Client: My starting design is a 65-residue minibinder against 6,7-dimethyl-8-ribityllumazine synthase from Gammaproteobacteria.

Target: MRSRASAWKSSSSSMRGTSTVAAGASNPKILVVTADYYEDLGKLLEKGARERFLEAGVAEERILLRRVPGCWELPLEVRRLVRLHAPDAVAALGVLIRGETDHYDHIARECCAGLMRVGLEEDIHVALGVLTCRNRAQAEDRCGVRSPERNKGREAANAILRILPADSG

Starting design: GEEELADAFYALYQQAQDNDDDDDEDFASKILSGFYKIAREYYGDLSEEKLQRYIDNMFLVFFSR

A model of the two together, with the target as the first chain:
């Protein structure tokens, strides 16, 4: 028996028969903000997250996709978009590669700490899909190039889906 | 204060990512407890339930297989 299926099933029983009405109320609004300094890898992370939300039944119009130039911009843009759109959760996605990303440690540190602050201060779930990689091969693996199920954007969506039905409100 | 929070958070974040391919339940639990402790130290006014949920959500990316 899969625990994810059980949890989802138990939360949906009251919505039978009128799914379109319940979709708006029970269909979460998701914000996906992707840093695309590595455009090809950012696209893979975003795609992995988006597809996972669609598989779970989140309506396409409830998934707001936004891009920033790099991970440095993620905390500020996420905070601004959270305040503007009041989403139910955020997937913050990006890639940093040591030896290729200028100011790697400074950007990674500010991005991670800033996103934690936004989540706690704005009272919103933020799945942290910002990858700090030693090299491009590791980044590609974590973006699902060889194995789509290893896509960390997809795993960020999984993390959100496990939390959202219990705290939509 | 905030600089110390960012340093401690980043150190744990790097450990989580460096060990994402050989997960031990004890290791994952230790990392999550570390994040919880750091967040609680700086945001102790938030409910313990809320802090734990945010920490779990933030790092499930690295411990879900």
């Amino acid at each position: 028996m899969r625990s994810r299926a059980s949890a989802w099933k138990s939360s949906s029983s009251s919505m039978r028969g009128t799914s379109t009405v319940a979709a708006g109320a029970s269909n979460p609004k998701i914000l996906v903000v992707t840093a695309d300094y590595y455009e090809d890898l950012g696209k893979l992370l975003e795609k992995g997250a988006r597809e996972r939300f669609l598989e779970a039944g989140v309506a396409e119009e409830r998934i707001l996709l936004r891009r920033v130039p790099g991970c440095w911009e993620l905390p500020l843009e996420v905070r601004r978009l959270v305040r503007l759109h009041a989403p139910d959760a955020v997937a913050a996605l990006g890639v940093l590669i040591r030896g290729e990303t200028d100011h790697y440690d400074h950007i990674a540190r500010e991005c991670c700490a800033g996103l934690m602050r936004v989540g706690l201060e704005e009272d919103i779930h933020v799945a942290l899909g910002v990858l700090t990689c030693r090299n491009r091969a590791q980044a590609e693996d974590r973006c699902g190039v060889r194995s789509p199920e290893r896509n960390k954007g997809r795993e960020a969506a999984n993390a959100i889906l496990r939390i959202l039905p219990a705290d939509s409100g | 204060g905030e600089e110390e929070l960012a340093d401690a958070f980043y150190a744990l974040y790097q450990q989580a990512q460096d060990n994402d391919d050989d997960d031990d339940e004890d290791f994952a639990s230790k990392i999550l407890s570390g994040f919880y402790k750091i967040a609680r130290e700086y945001y102790g006014d938030l409910s313990e339930e809320k802090l734990q949920r945010y920490i779990d959500n933030m790092f499930l990316v690295f411990f879900s297989r």

How does it sit?

Consultant: Its first and third helices form most of the interface. Binder F9, Y13 and M58 cover a hydrophobic patch around target C112, M116 and L128, while binder E2, D7, D20 and K50 form salt bridges. All structures and binding changes here come from computational prediction, not measurement. Each variant is built on the reference, the best design so far. Replaced residues are always the binder's, and the partners they touch are the target's.

Client: What about D7→S, D18→S, Y54→L and L60→K? D7 pairs with R109, D18 grazes R134, and L60 rests on A159. Y54 lies against G119, L120 and H125 and hydrogen-bonds to D123 and I124.

Consultant: The modelled interface deteriorates. No reliable pose emerges, so the loss of tyrosine's hydrogen bonding is only one possible cause.

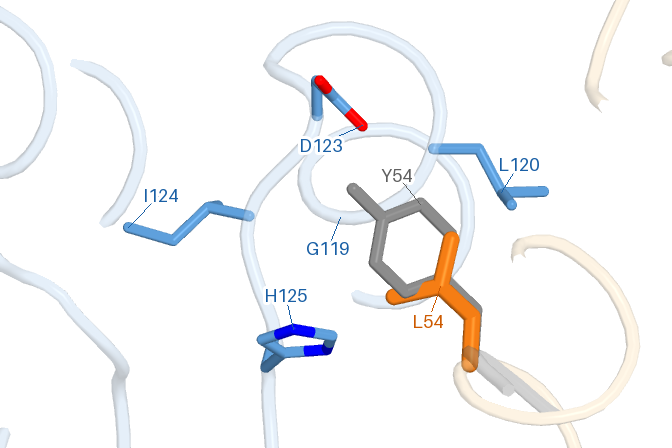
Y54→L beside target G119, L120 and D123 to H125, with the old side chain gray, the new one orange and target residues blue. Only one of the repeated predictions is pictured each time, with dashes for its possible hydrogen bonds; a bond that most other predictions lack is treated as absent in the text.

Client: And E3→D, D7→W, Q17→W and L46→N? E3 and D7 meet R109, L46 touches L120, and Q17 hydrogen-bonds to V130, T132 and R142.

Consultant: The calculation strongly disfavors them and cannot place the binder confidently. Tryptophan probably cannot reproduce glutamine's hydrogen bonds, though any of the four could contribute.

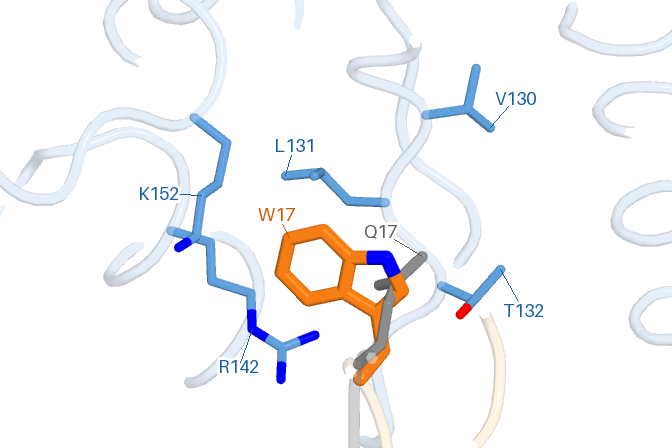
Q17→W among target V130, L131, T132 and R142.

Client: Take D7→Q, F9→Y, Y13→L and V61→Y. D7 pairs with R109, and F9 covers C112, A113 and M116. Y13 touches C112 and L128 and bonds to V130's backbone, while V61 meets K152, E155 and A156.

Consultant: This is predicted to weaken binding greatly. The pose is uncertain, but the larger side chains at 9 and 61 may crowd the target.

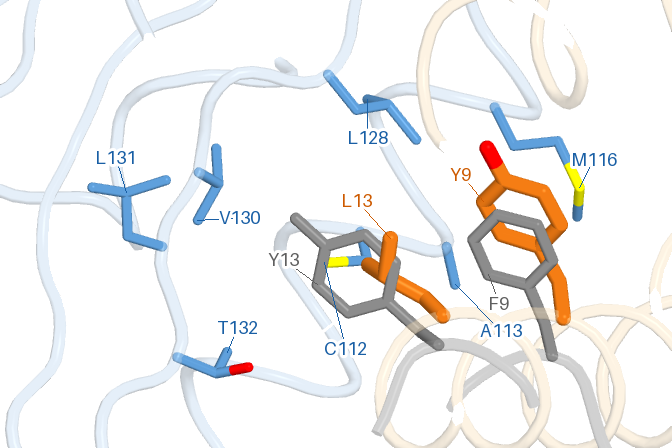
F9→Y and Y13→L near target C112, M116, L128 and V130.

Client: What if Y13→Q changes that same tyrosine, together with M58→L? M58 lies against L115, M116 and L128.

Consultant: The pair is computed to be unfavorable, with no dependable pose. Trimming two side chains at once may leave the hydrophobic patch poorly covered.

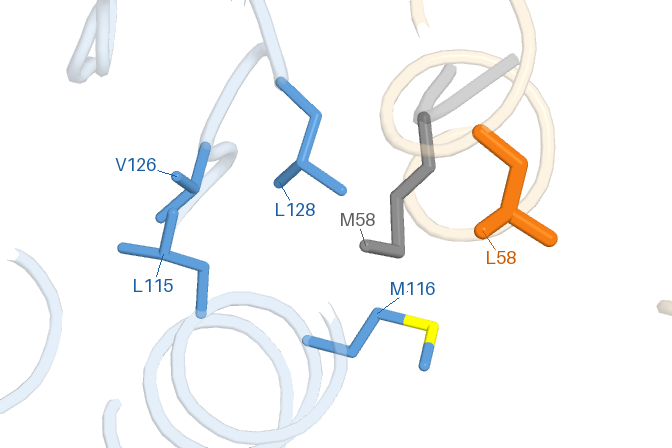
M58→L beside target L115, M116, V126 and L128.

Client: How about D7→N, Y13→M, R53→S and V61→P? The old residues' partners include R109, C112, H125 and K152, respectively.

Consultant: Predicted binding is about the same. N7 hydrogen-bonds to R109, M13 still touches C112, S53 grazes H125, and P61 keeps the backbone bond to K152. Enough seems preserved, but the reference stays.

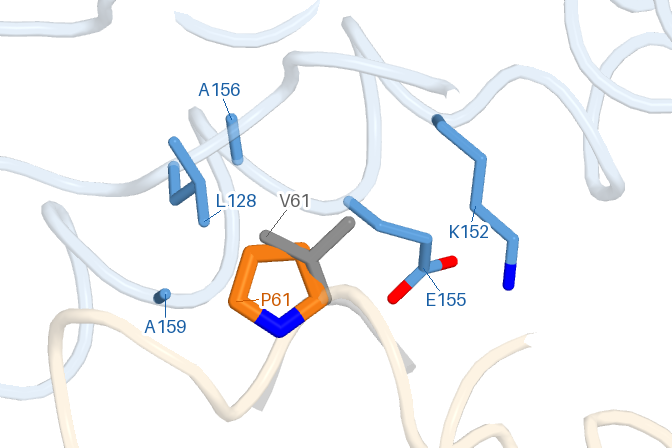
V61→P near target K152, E155, A156 and A159.

Client: Consider E2→M, K50→Y, N57→T and M58→K. E2 pairs with R117 and K50 with D123, N57 bonds to the backbones of A127 and A159, and M58 covers the hydrophobic patch.

Consultant: They are predicted to destabilize the complex severely, and no clear pose remains. Burying a charge at 58 is a plausible cause, as is losing two salt bridges.

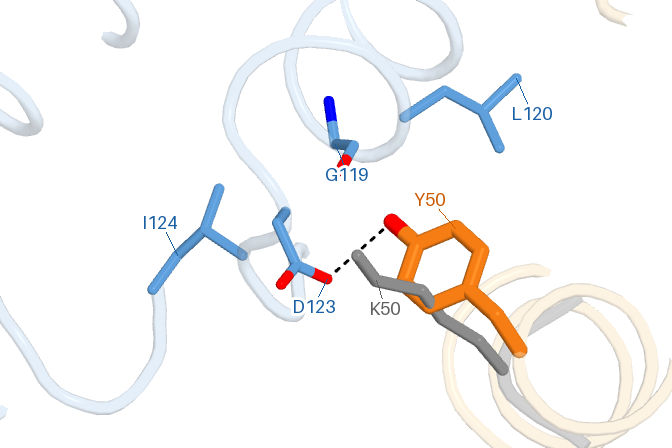
K50→Y near target G119, L120, D123 and I124.

Client: And D7→N, Y13→F, L46→I and K50→Y, where the old contacts include R109, V130's backbone, L120 and D123, respectively?

Consultant: The modelled interface holds roughly level. N7 and Y50 hydrogen-bond to R109 and D123, and I46 grazes L120. F13 keeps C112 and L128 without bonding to V130, suggesting that the hydroxyl is dispensable here.

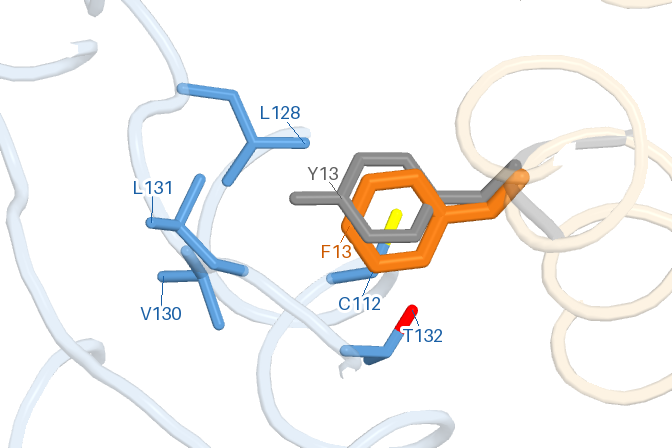
Y13→F beside target C112, L128, V130 and T132.

Client: What does Y13→Q do alone, removing the ring from C112 and L128?

Consultant: It is computed to be about neutral. Q13 only brushes the target, but new contacts, including binder F62 against target L128, may compensate. So this replacement alone does not explain the earlier loss with M58→L.

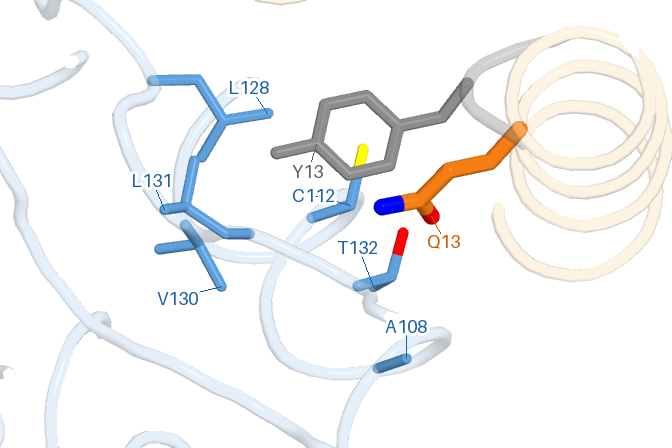
Y13→Q near target A108, C112, L128, V130 and T132.

Client: What about E3→K and D7→E? E3 grazes R109, and D7 forms a salt bridge with it.

Consultant: The calculation shows no real preference. K3 has no steady partner and E7 hardly reaches R109, so that bridge appears to matter little.

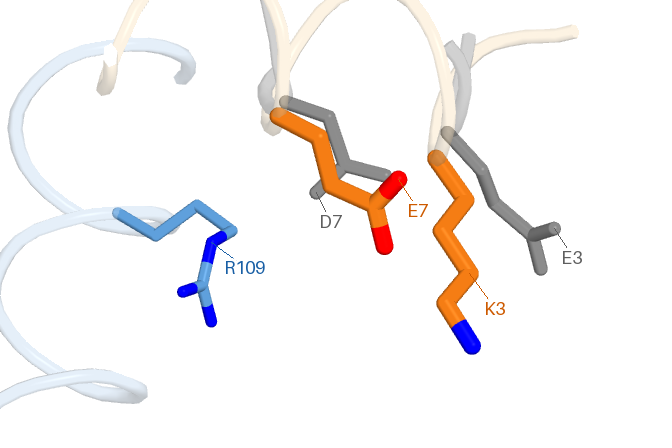
E3→K and D7→E near target R109.

Client: And Y13→D with Q17→H? Both old residues bond to V130's backbone, and Q17 also bonds to T132 and R142.

Consultant: The pair is predicted to weaken binding, leaving the pose unresolved. A carboxylate may suit the hydrophobic patch poorly, and histidine may miss glutamine's partners.

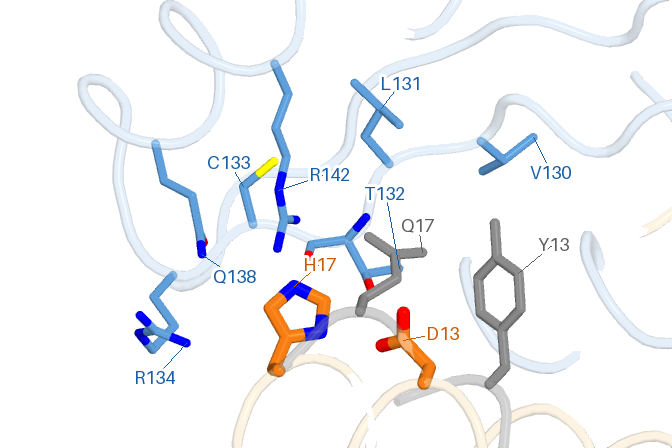
Y13→D and Q17→H, laid onto the reference pose, near target V130, T132 and R142.

Client: Take A6→N, A39→V, Y54→K and N57→S. A6 touches R109, A39 grazes L120, Y54 contacts G119, L120 and D123 to H125, and N57 bonds to A127 and A159.

Consultant: The modelled interface improves, making this the reference. The pose shifts: K54 forms a salt bridge with D123 while lying along I124 and H125, N6 meets A113, S57 touches I163, and V39 still grazes L120. The new charge pair may help, but no replacement is isolated.

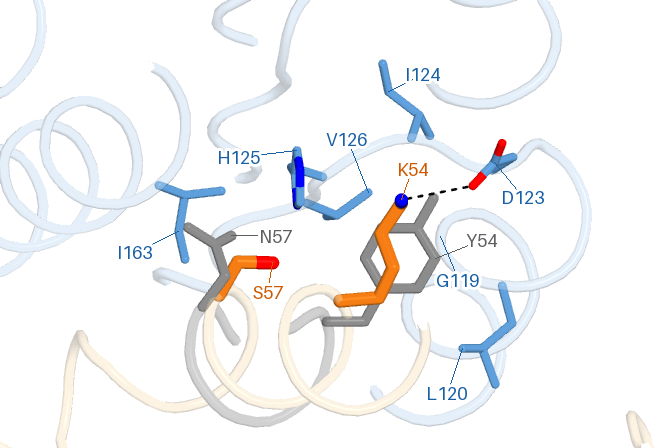
Y54→K and N57→S near target D123, I124, H125 and I163.

Client: What about M58→L on this reference, where M58 touches M116, G119, L120 and L128?

Consultant: It is predicted to stabilize the complex and is carried forward. L58 nestles against M116 and V126, and its backbone hydrogen-bonds to V126's. The shorter side chain may let the binder approach that target strand. It was disfavored alongside Y13→Q in the starting design, so context seems to matter.

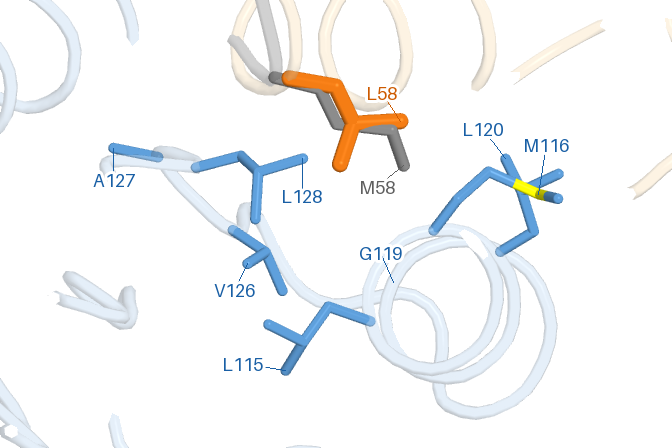
M58→L among target M116, L120, V126 and L128.

Client: And R53→S with V61→P? R53 now bonds to A166's backbone and pairs with D167, while V61 touches A127, K152 and A156.

Consultant: The modelled interface deteriorates sharply. S53 keeps only glancing contacts, while P61 touches A127, A156 and A159 and bonds to K152. Both were tolerated in an earlier combination. Proline's rigidity might suit the shifted pose less, but the contacts do not settle the cause.

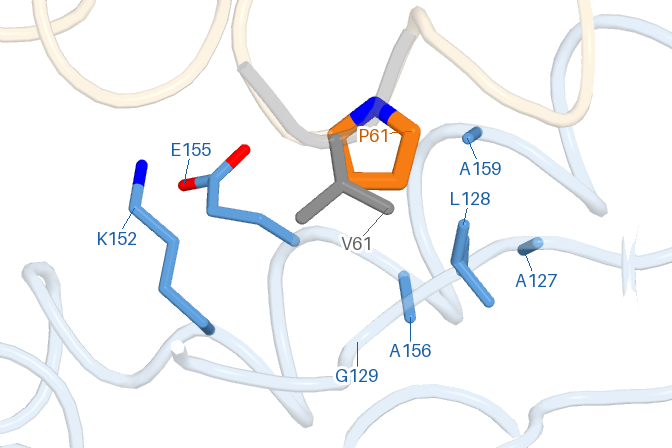
V61→P beside target A127, K152, A156 and A159.

Client: How about E3→D, D18→Y, F35→M and L60→S? E3 now pairs with R109, D18 grazes R134, F35 touches M116, and L60 covers A159 and I163.

Consultant: They are computed to be highly unfavorable, without a trustworthy pose. Lost hydrophobic packing at 60 or 35 could be responsible.

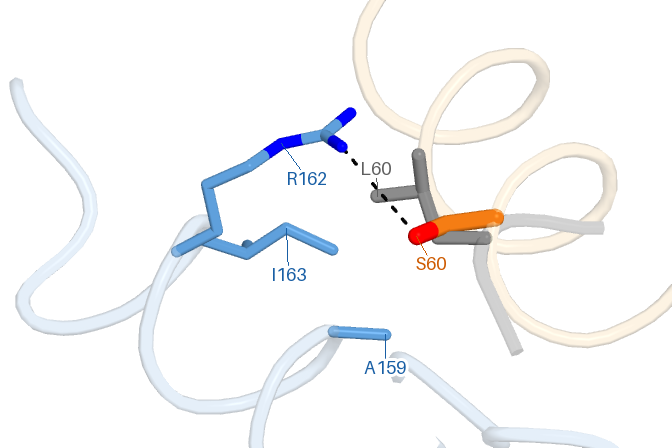
L60→S near target A159, R162 and I163.

Client: What about K37→P with R53→S? K37 has no steady partner, and R53 holds A166 and D167.

Consultant: This variant is predicted to strengthen binding and becomes the reference. P37 has no steady partner either and S53 merely brushes H125, but binder Y43 gains contacts with target L120 and E121. Proline may adjust the second helix, though the direct contacts do not explain the gain. This also points to V61→P in the earlier pair's loss.

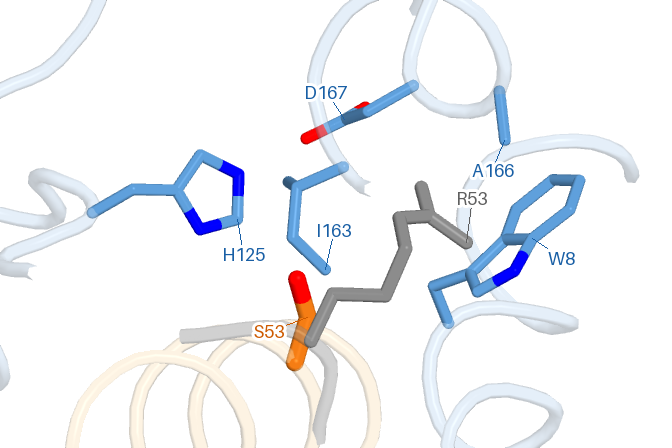
R53→S near target H125, I163, A166 and D167.

Client: Consider E2→R, E25→D, K54→E and I55→E. E2 pairs with R117 and K54 with D123, I55 grazes L120, and E25 has no regular contact.

Consultant: The set is heavily disfavored by the calculation, and no pose is convincing. The two charge reversals probably turn salt bridges into repulsion.

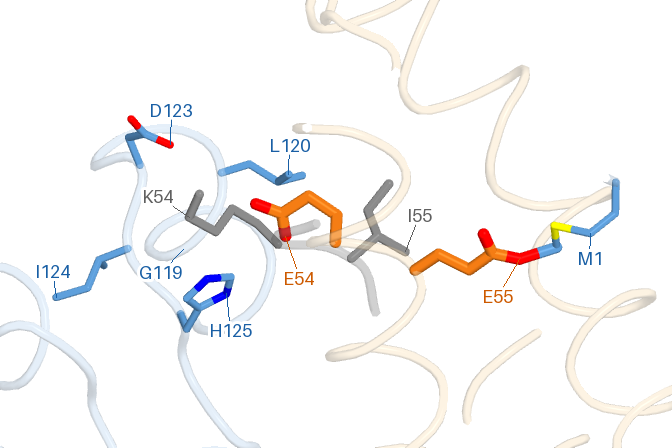
K54→E and I55→E near target L120, D123, I124 and H125.

Client: And L5→F with S64→I? L5 lies on M116 and R117, and S64 brushes R162.

Consultant: They are predicted to destabilize the complex greatly. F5 reaches M116 and L120, and I64 meets A127 and A156, but the pose shifts. Binder Q17 loses hydrogen bonds to V130 and T132, and binder F35 leaves M116. The new packing apparently displaces more useful contacts.

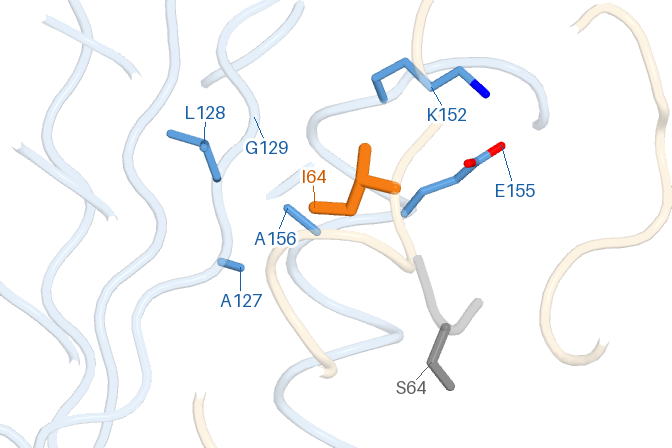
S64→I, with the old binder laid onto the new pose, near target A127, K152 and A156.

Client: Which design is best overall?

Consultant: The one carrying A6→N, K37→P, A39→V, R53→S, Y54→K, N57→S and M58→L. Its modelled interface is confident and greatly improved over the start: GEEELNDAFYALYQQAQDNDDDDDEDFASKILSGFYPIVREYYGDLSEEKLQSKIDSLFLVFFSR

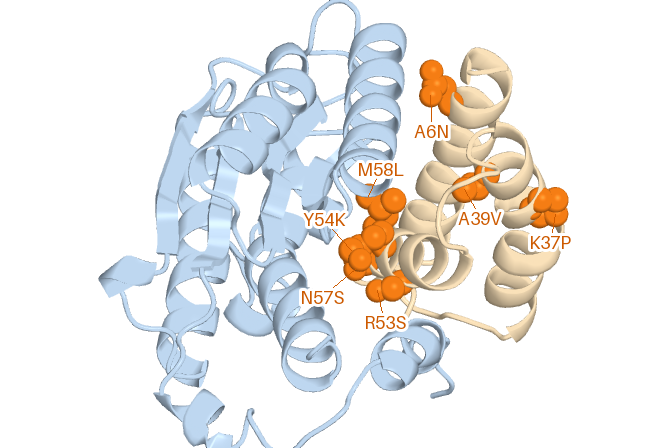
The final complex, with the target pale blue, the binder pale orange and side chains that differ from the start as orange spheres.

Client: What does this target want from a binder?

Consultant: The predictions favor hydrophobic cover for target C112, M116, V126 and L128, supplied by binder L5, F9, F35 and L58. Of the retained replacements, only leucine at 58 shows its benefit in isolation. Binder Y13 joins that cover, though its position tolerates phenylalanine, methionine or glutamine in the starting pose. Binder L60 and V61 extend the nonpolar packing to target A156, A159 and I163.

Around this core, they favor matched polar groups: binder Q17 bonding to target V130, T132 and R142, an acid at binder position 2 facing target R117, and lysines at 50 and 54 facing target D123.

Mostly on the evidence of combined replacements, they argue against charges at 13 or 58, reversed charges at 2 and 54, rings at 17, polar residues at 60, proline at 61 in the final pose, and extra bulk at 5 and 64.